# Mutating a minibinder against a bacterial HD domain-containing protein

The target is a bacterial HD domain-containing protein.

Target sequence: MTYEVYLEAARAASSTDPAHDILHVERVVQNARAILIQEGGREEIVLPAVILHELFSYPKGHPDSKRSGDMCALRAREVLESAGFPEKDMPLVLTCIRDHSFSKGVVPDTLEGRIVQDADRLDALGAIGIARTFATCVEMGTPFYQAGDPFCEHRTPDDKSYGIDHFYTKLLRLAEGMHTETARNMARERTDFMHGFLQQWRRELSI

Starting binder: PASVAQVAQLSGQGLSNDEFFADLRRLFEEENPDVSDEDSDAEFSRWLNRMIDDFYAMMEEEYERLQQ

Predicted starting complex, target first:
């Protein structure tokens, strides 16, 4: 990796929240590399964007949380500029950072932006995604599941109330919303793992 | 704008996310010493959002210049 200056900035800004820490950033970089190999795109845009995409986040539940990407890109500009990042490419990389989060609701209009958003969203899925879900659940003080209907078979899921509900409100459907075919395939594999996890949970409750 | 330049200086300091957010609050309080404690959170949010909007307006102008 030739991007050590960006990684140093990411480490310094690192959150204690495992969904947004330096380890998350490193996994998103690996996701982005895998997508770049198959889809093409400009690595010199995508990799700095994913390295720097966590330089700022509002506290969980903050009313301005949808602007976290905007602030993150503002912080990233100073890091990129001081490292000599090409001025002509600055708007593209900052837009990729600004619009990285799926929850903002923006569909990026560049391949690079789509790769960045896909790479980030993949980290919510699979084994790490399971761990992240329940770490958030504990932080919020919510129960893991509703005793009467743990798997939302007879009720509308509410992920503000139960950890398992997050799978049904969001995670099990993320693969369909990936922009690149490579990310969709990676997401499907991680989603299959999560289905297996939930099936085992169901077995444990029946015993 | 002066607020964007001051935030650029903070951005270059290698601060953690929490430290950066706290320093933004301190900068806001220095520029707005008369805001009541009751209004402080709402006014800080508005100040941040305006600073973000100013930043992107500046970036759009810069991008248009670079297209020449």
């Amino acid at each position: 990796m030739t991007y050590e200056v960006y990684l140093e900035a990411a480490r310094a800004a690192s959150s204690t929240d495992p969904a947004h820490d330096i380890l998350h950033v490193e996994r998103v970089v690996q996701n982005a590399r895998a997508i770049l190999i198959q889809e093409g795109g400009r690595e010199e845009i995508v990799l700095p964007a994913v390295i720097l995409h966590e330089l700022f986040s509002y506290p969980k539940g903050h009313p301005d949380s949808k602007r976290s990407g905007d602030m993150c890109a503002l912080r990233a500009r100073e890091v990129l500029e001081s490292a000599g990042f090409p001025e002509k490419d600055m708007p593209l990389v900052l837009t990729c950072i600004r619009d990285h989060s799926f929850s903002k609701g923006v569909v990026p209009d560049t391949l690079e932006g789509r790769i960045v958003q896909d790479a980030d969203r993949l980290d919510a899925l699979g084994a790490i995604g399971i761990a992240r879900t329940f770490a958030t659940c504990v932080e919020m003080g919510t129960p893991f599941y509703q005793a009467g209907d743990p798997f939302c078979e007879h009720r509308t899921p509410d992920d503000k109330s139960y950890g398992i509900d997050h799978f049904y409100t969001k995670l099990l459907r993320l693969a369909e919303g990936m922009h690149t075919e490579t990310a969709r395939n990676m997401a499907r594999e991680r989603t299959d793992f999560m289905h297996g996890f939930l099936q085992q949970w169901r077995r444990e409750l029946s015993i | 704008p002066a607020s964007v330049a001051q935030v650029a200086q903070l951005s270059g300091q290698g601060l953690s996310n929490d430290e950066f957010f706290a320093d933004l609050r301190r900068l806001f309080e220095e520029e707005n010493p008369d805001v009541s404690d009751e209004d402080s959170d709402a006014e800080f949010s508005r100040w941040l959002n305006r600073m973000i909007d100013d930043f992107y307006a500046m970036m759009e102008e810069e991008y248009e210049r670079l297209q020449q």

All structures and binding outcomes here are computed predictions, not measurements.

## L48→I, M51→Q and L66→V

Are L48→I, M51→Q and L66→V, in the binder's third helix, deleterious to binding?

Prediction: No, together they are neutral. Residue 48 trades target Y58 for M71, Q51 only grazes target L74 where methionine lay against M71 and L74, and V66 loses touch with target E87. The old contacts seem dispensable, and the starting design remains the current lead.

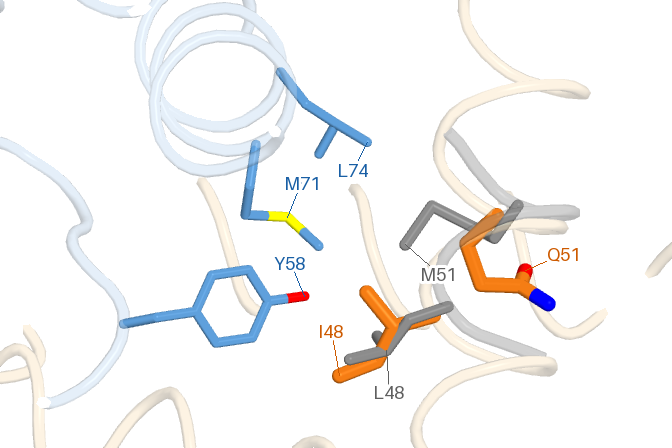
L48→I and M51→Q near target Y58, M71 and L74, with old side chains gray, new ones orange and target residues blue. Only one of the repeated predictions is pictured each time, with dashes for its possible hydrogen bonds; the description keeps to bonds found in a majority of the models.

## Y56→K

Does Y56→K, in the third helix, help or hurt?

Prediction: Neither. Tyrosine rests against target D70 and R98 and hydrogen-bonds to the D70 backbone. Lysine gives this up and sits near the like charge of target R67. A new contact between binder F55 and target A73 may offset the loss.

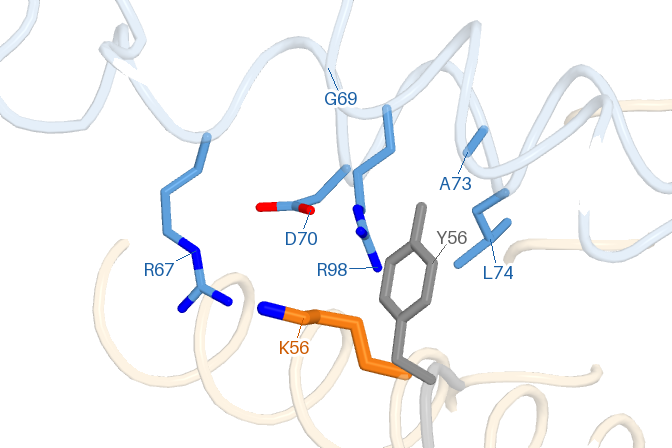
Y56→K among target R67, D70, A73 and R98.

## S45→H and L66→N

Could you tell me whether S45→H with L66→N, both in the third helix, tends to improve or spoil binding?

Prediction: The pair tends to spoil it. Serine's hydrogen bond to target D64 gives way to a histidine that only brushes H62 and D64, while N66 leaves target E87. Losing the E87 contact is tolerated in the first variant, so position 45 is the likelier cause.

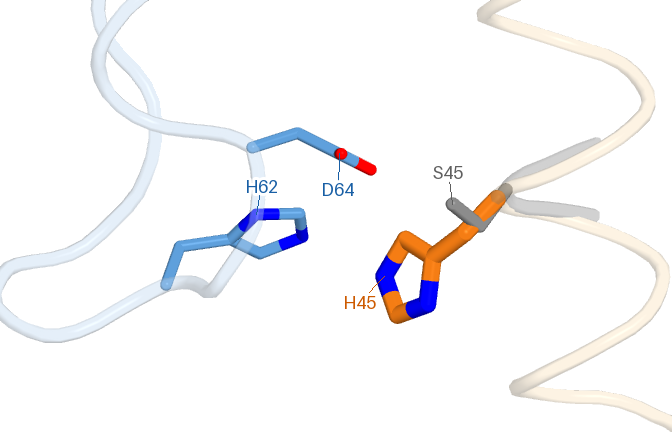
S45→H beside target H62 and D64.

## S45→K and F55→D

With S45→K and F55→D in its third helix, does the binder still hold onto the target as well as before?

Prediction: No, it holds on far less well, and the complex cannot be modeled reliably. In the current lead, S45 hydrogen-bonds to target D64 and F55 covers target L74 and R77. Putting a carboxylate against leucine is plausibly costly, but either mutation could be responsible.

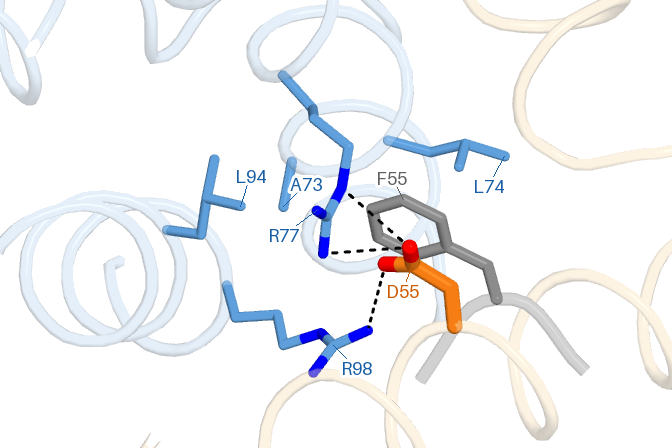
F55→D with target A73, L74, R77 and L94.

## N17→T

Is N17→T, at the start of the second helix, deleterious to binding?

Prediction: No, it is neutral. Threonine keeps the contact with target F56 and the backbone bond to A13. It exchanges a hydrogen bond to the target's S57 backbone for bonds to those of A13 and L55, apparently an even trade.

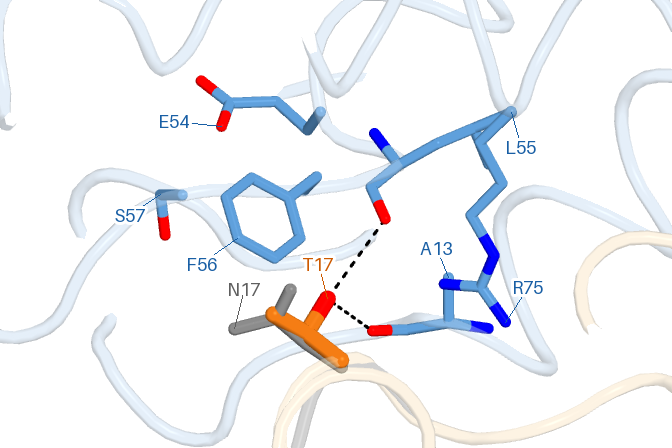
N17→T near target A13, L55, F56 and S57.

## N17→D

Does N17→D help or hurt?

Prediction: It hurts. Aspartate still touches target F56 and bonds to the S57 backbone, but the backbone bond to target A13 disappears. That loss may contribute, as may the cost of partly burying a charge among backbone carbonyls.

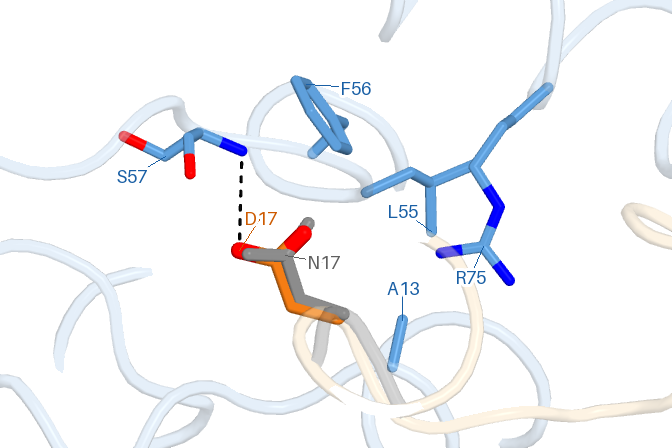
N17→D near target A13, F56 and S57.

## Y56→F

Would you let me know whether Y56→F tends to improve or spoil binding?

Prediction: It tends to improve it, and this variant becomes the current lead. The ring loses its hydrogen bond to the target's D70 backbone but stays against D70 and R98 and adds A73. Binder L48 gains target M71, and binder M59 moves from target R77 to P91. Without its hydroxyl, the ring probably settles more snugly against the target helix.

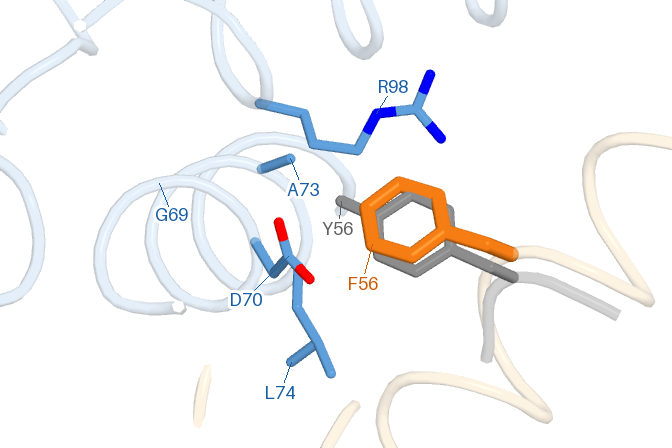
Y56→F among target D70, A73 and R98.

## N49→D

With N49→D in the third helix, does the binder hold on as well as the current lead?

Prediction: No, it holds on less well. Asparagine hydrogen-bonds to target D64, whereas aspartate puts a negative charge beside that acid. A new salt bridge to target R67 apparently fails to compensate.

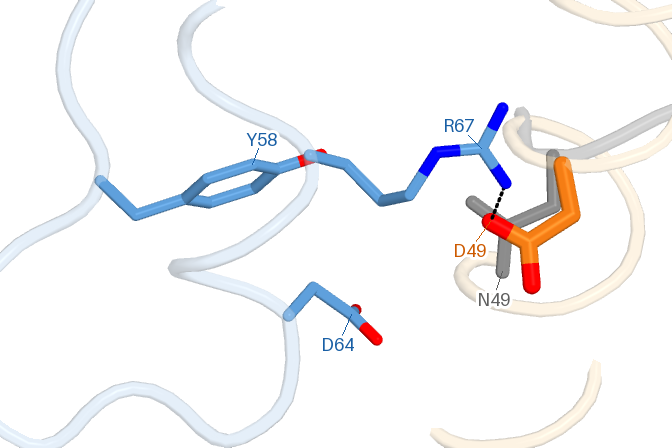
N49→D with target Y58, D64 and R67.

## A8→L, F21→Y and I52→L

Are A8→L, F21→Y and I52→L, one in each helix, deleterious to binding?

Prediction: No, they are advantageous, and all three join the current lead. L8 reaches target R77 as well as E78. Y21 keeps target F56 and Y58 but loses P59, and L52 adds target L74 to R67, D70 and M71. Fuller nonpolar coverage of the target helix may explain the gain, though no single mutation can be credited.

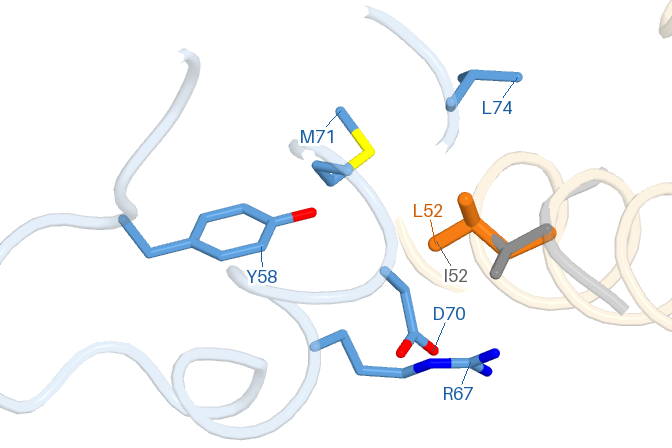
I52→L among target R67, D70, M71 and L74.

## L24→A and F55→L

Does L24→A in the second helix, with F55→L in the third, help or hurt?

Prediction: It hurts. A24 loses a faint contact with target M71, and L55 keeps target L74 but no longer reaches R77. Binder L8 and M51 also lose target E78 and L74, respectively. Both side chains shrink, probably thinning the packing at the interface or within the binder.

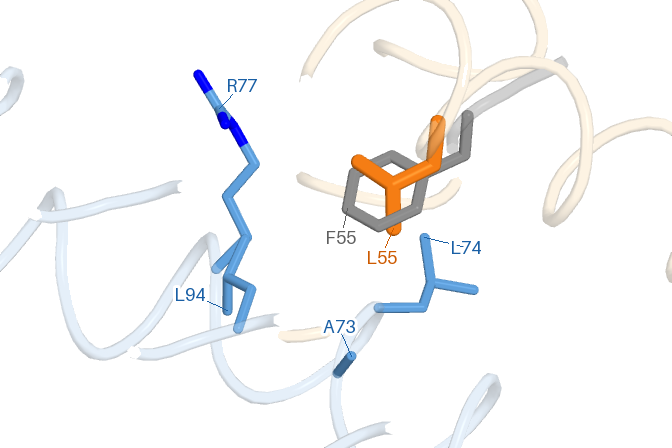
F55→L with target L74, R77 and L94.

## G14→K, F20→K and L52→E

Could you say whether G14→K, F20→K and L52→E together tend to improve or spoil binding?

Prediction: They tend to spoil it badly, leaving no trustworthy model of the complex. Beforehand, loop residue G14 only skims target A12, but F20 in the second helix meets target F56 and R75, and L52 lies against target R67, D70, M71 and L74. Charging these two hydrophobic positions probably disrupts the center of the interface.

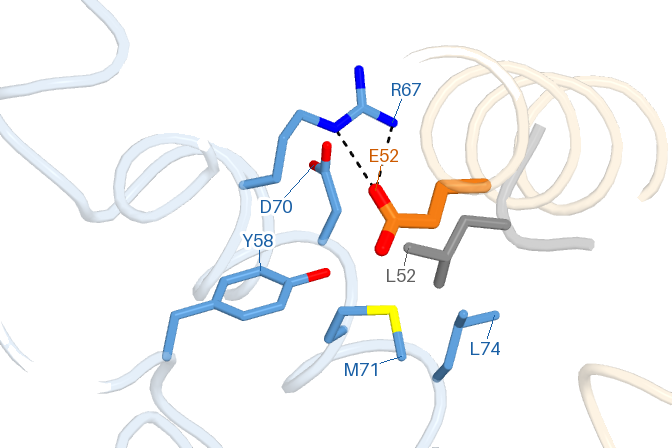
L52→E with target R67, D70, M71 and L74.

## S11→E, N17→E and Y63→M

With S11→E, N17→E and Y63→M, one per helix, does the binder hold on as well as before?

Prediction: Yes, about as well, but in a shifted position. Residue 11 leaves target R75 and E78 and nears the like-charged E139, E17 releases target F56, and M63 keeps target P91. Binder L15 now lies against target F56, Y58 and P59, perhaps making up the difference. The current lead stands.

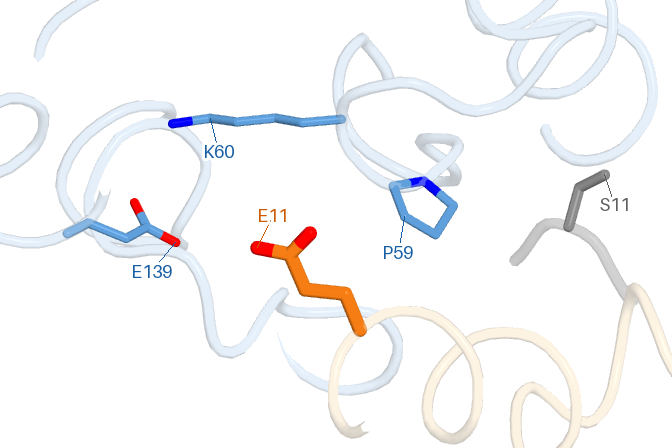
S11→E near target P59, K60 and E139, with the old binder overlaid on the new pose.

## L8→I and N17→Q

Is L8→I with N17→Q deleterious to binding?

Prediction: No, the pair is neutral and is not kept. Where N17 only touches target F56, the longer glutamine also hydrogen-bonds to the target backbone at A13, E54 and S57. I8 retains target E78 but loses R77. The effects may cancel, or both may be small.

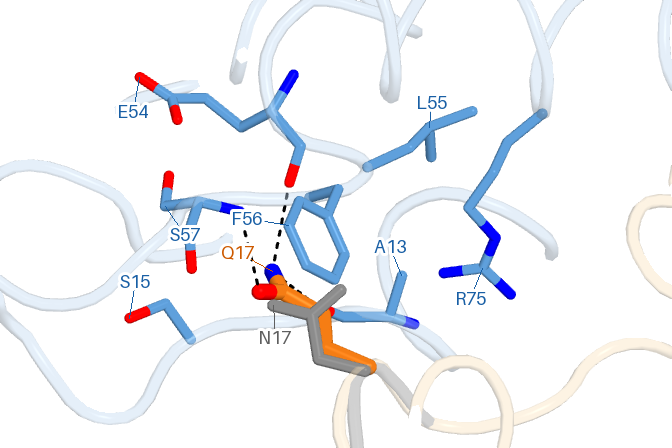
N17→Q near target A13, E54, F56 and S57.

## A42→E

Does A42→E, in the third helix, help or hurt?

Prediction: Neither. Alanine and glutamate both lack lasting contact with the target, so the added charge probably faces solvent.

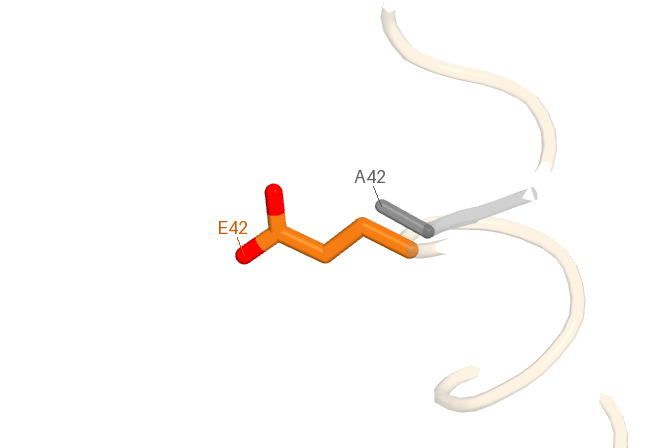
A42→E, with no target residue near enough to draw.

## L8→M, F56→N and Y63→W

Could you tell me whether the binder mutations L8→M, F56→N and Y63→W tend to improve or spoil binding?

Prediction: They seem to do neither. M8 keeps target R77 but loses E78, and N56 merely grazes target R67, D70 and R98 where the ring made steady contact. W63 extends from target P91 to L92, and binder E62 gains a salt bridge to target R77, possibly balancing the losses.

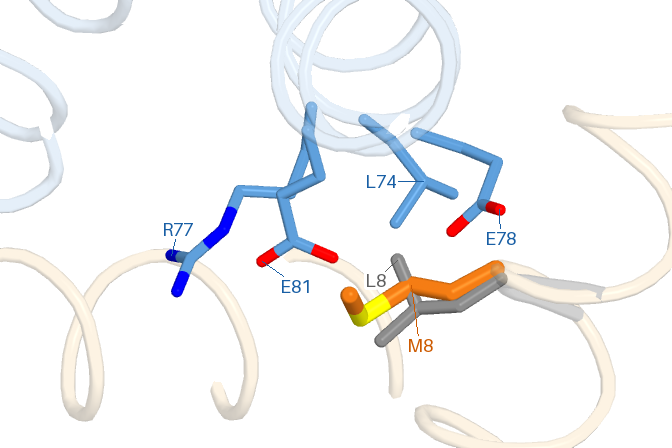
L8→M near target L74, R77, E78 and E81.

## S11→A and N17→Q

Does the variant with S11→A and N17→Q still hold onto the target as well as before?

Prediction: Yes, and even better, so it becomes the current lead. Binder A11 keeps target R75 and swaps E78 for L74, a natural partner for a methyl group. Q17 stays on target F56 and adds a hydrogen bond to the S57 backbone. N17→Q is neutral alongside L8→I, which hints at a role for alanine, but neither mutation is tested alone.

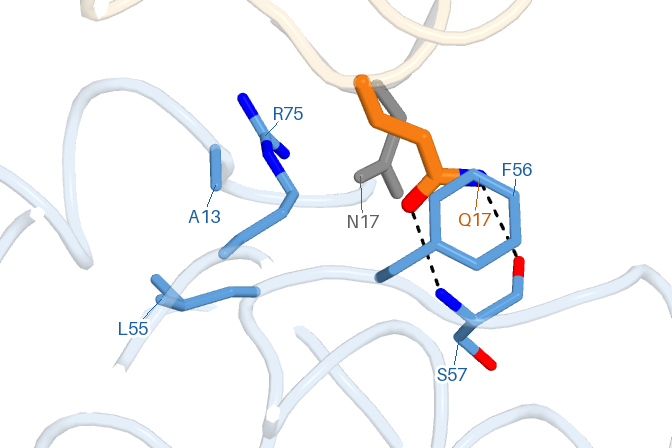
N17→Q near target L55, F56 and S57.

## L8→N, G12→N and L52→R

Are L8→N and G12→N in the first helix, with L52→R in the third, deleterious to binding?

Prediction: Yes, severely. N8 loses target L74, although N12 gains a hydrogen bond to target S82. R52 also loses L74 and brings positive charge beside target R67, whose salt bridge with binder D53 disappears. Repulsion and the uncovering of L74 are both plausible causes.

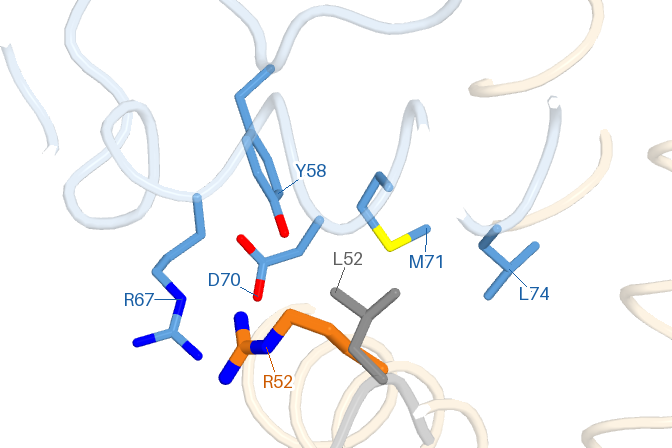
L52→R among target R67, D70, M71 and L74.

## A57→E

Does A57→E, in the third helix, help or hurt?

Prediction: Neither. The position makes no persistent target contact before or after, and the mutation is not carried forward.

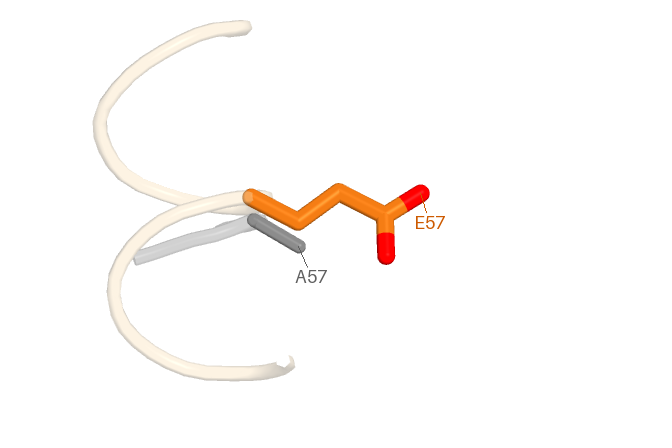
A57→E, with no target residue close enough to show.

## What this target wants from a binder

The best design carries A8→L, S11→A, N17→Q, F21→Y, I52→L and Y56→F. It is predicted to bind far better than the starting design, and its interface is modeled with confidence.

Final sequence: PASVAQVLQLAGQGLSQDEFYADLRRLFEEENPDVSDEDSDAEFSRWLNRMLDDFFAMMEEEYERLQQ

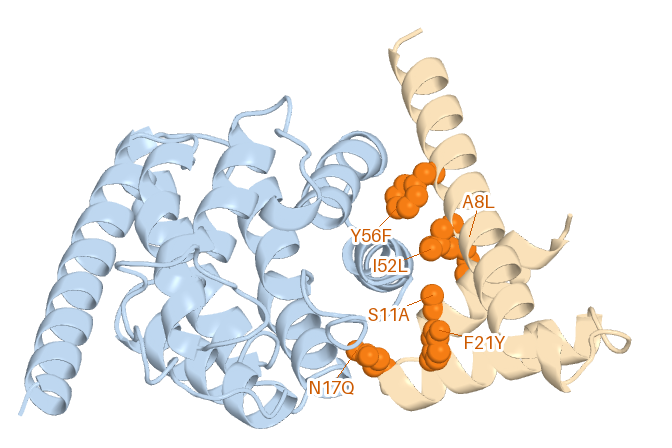
The whole final complex, with the target pale blue, the binder pale orange and the side chains that differ from the start as orange spheres.

The predictions favor nonpolar coverage of the target helix from R67 to E78, especially around L74. Binder V7, L8, A11, L52 and F55 all meet that leucine. Beside them, binder position 56 does better with phenylalanine than tyrosine, although polar replacements can be tolerated. The binder's aromatic F20 and Y21 cover target F56, with Y21 also reaching Y58, while binder M59 and Y63 rest on target P91.

At the edges, the favored side chains are uncharged hydrogen-bonding ones: binder Q17 toward the target's S57 backbone, and S45 and N49 toward target D64. Binder D53 supplies an opposite charge for target R67.

The predictions argue against aspartate at binder position 17 or 49. Judging from combined mutations, they also disfavor charges at 20, 52 and 55, bulkier residues at 45, and shrinking 24 and 55 together. Glutamate at 42 or 57, away from the target, is expected to make little difference.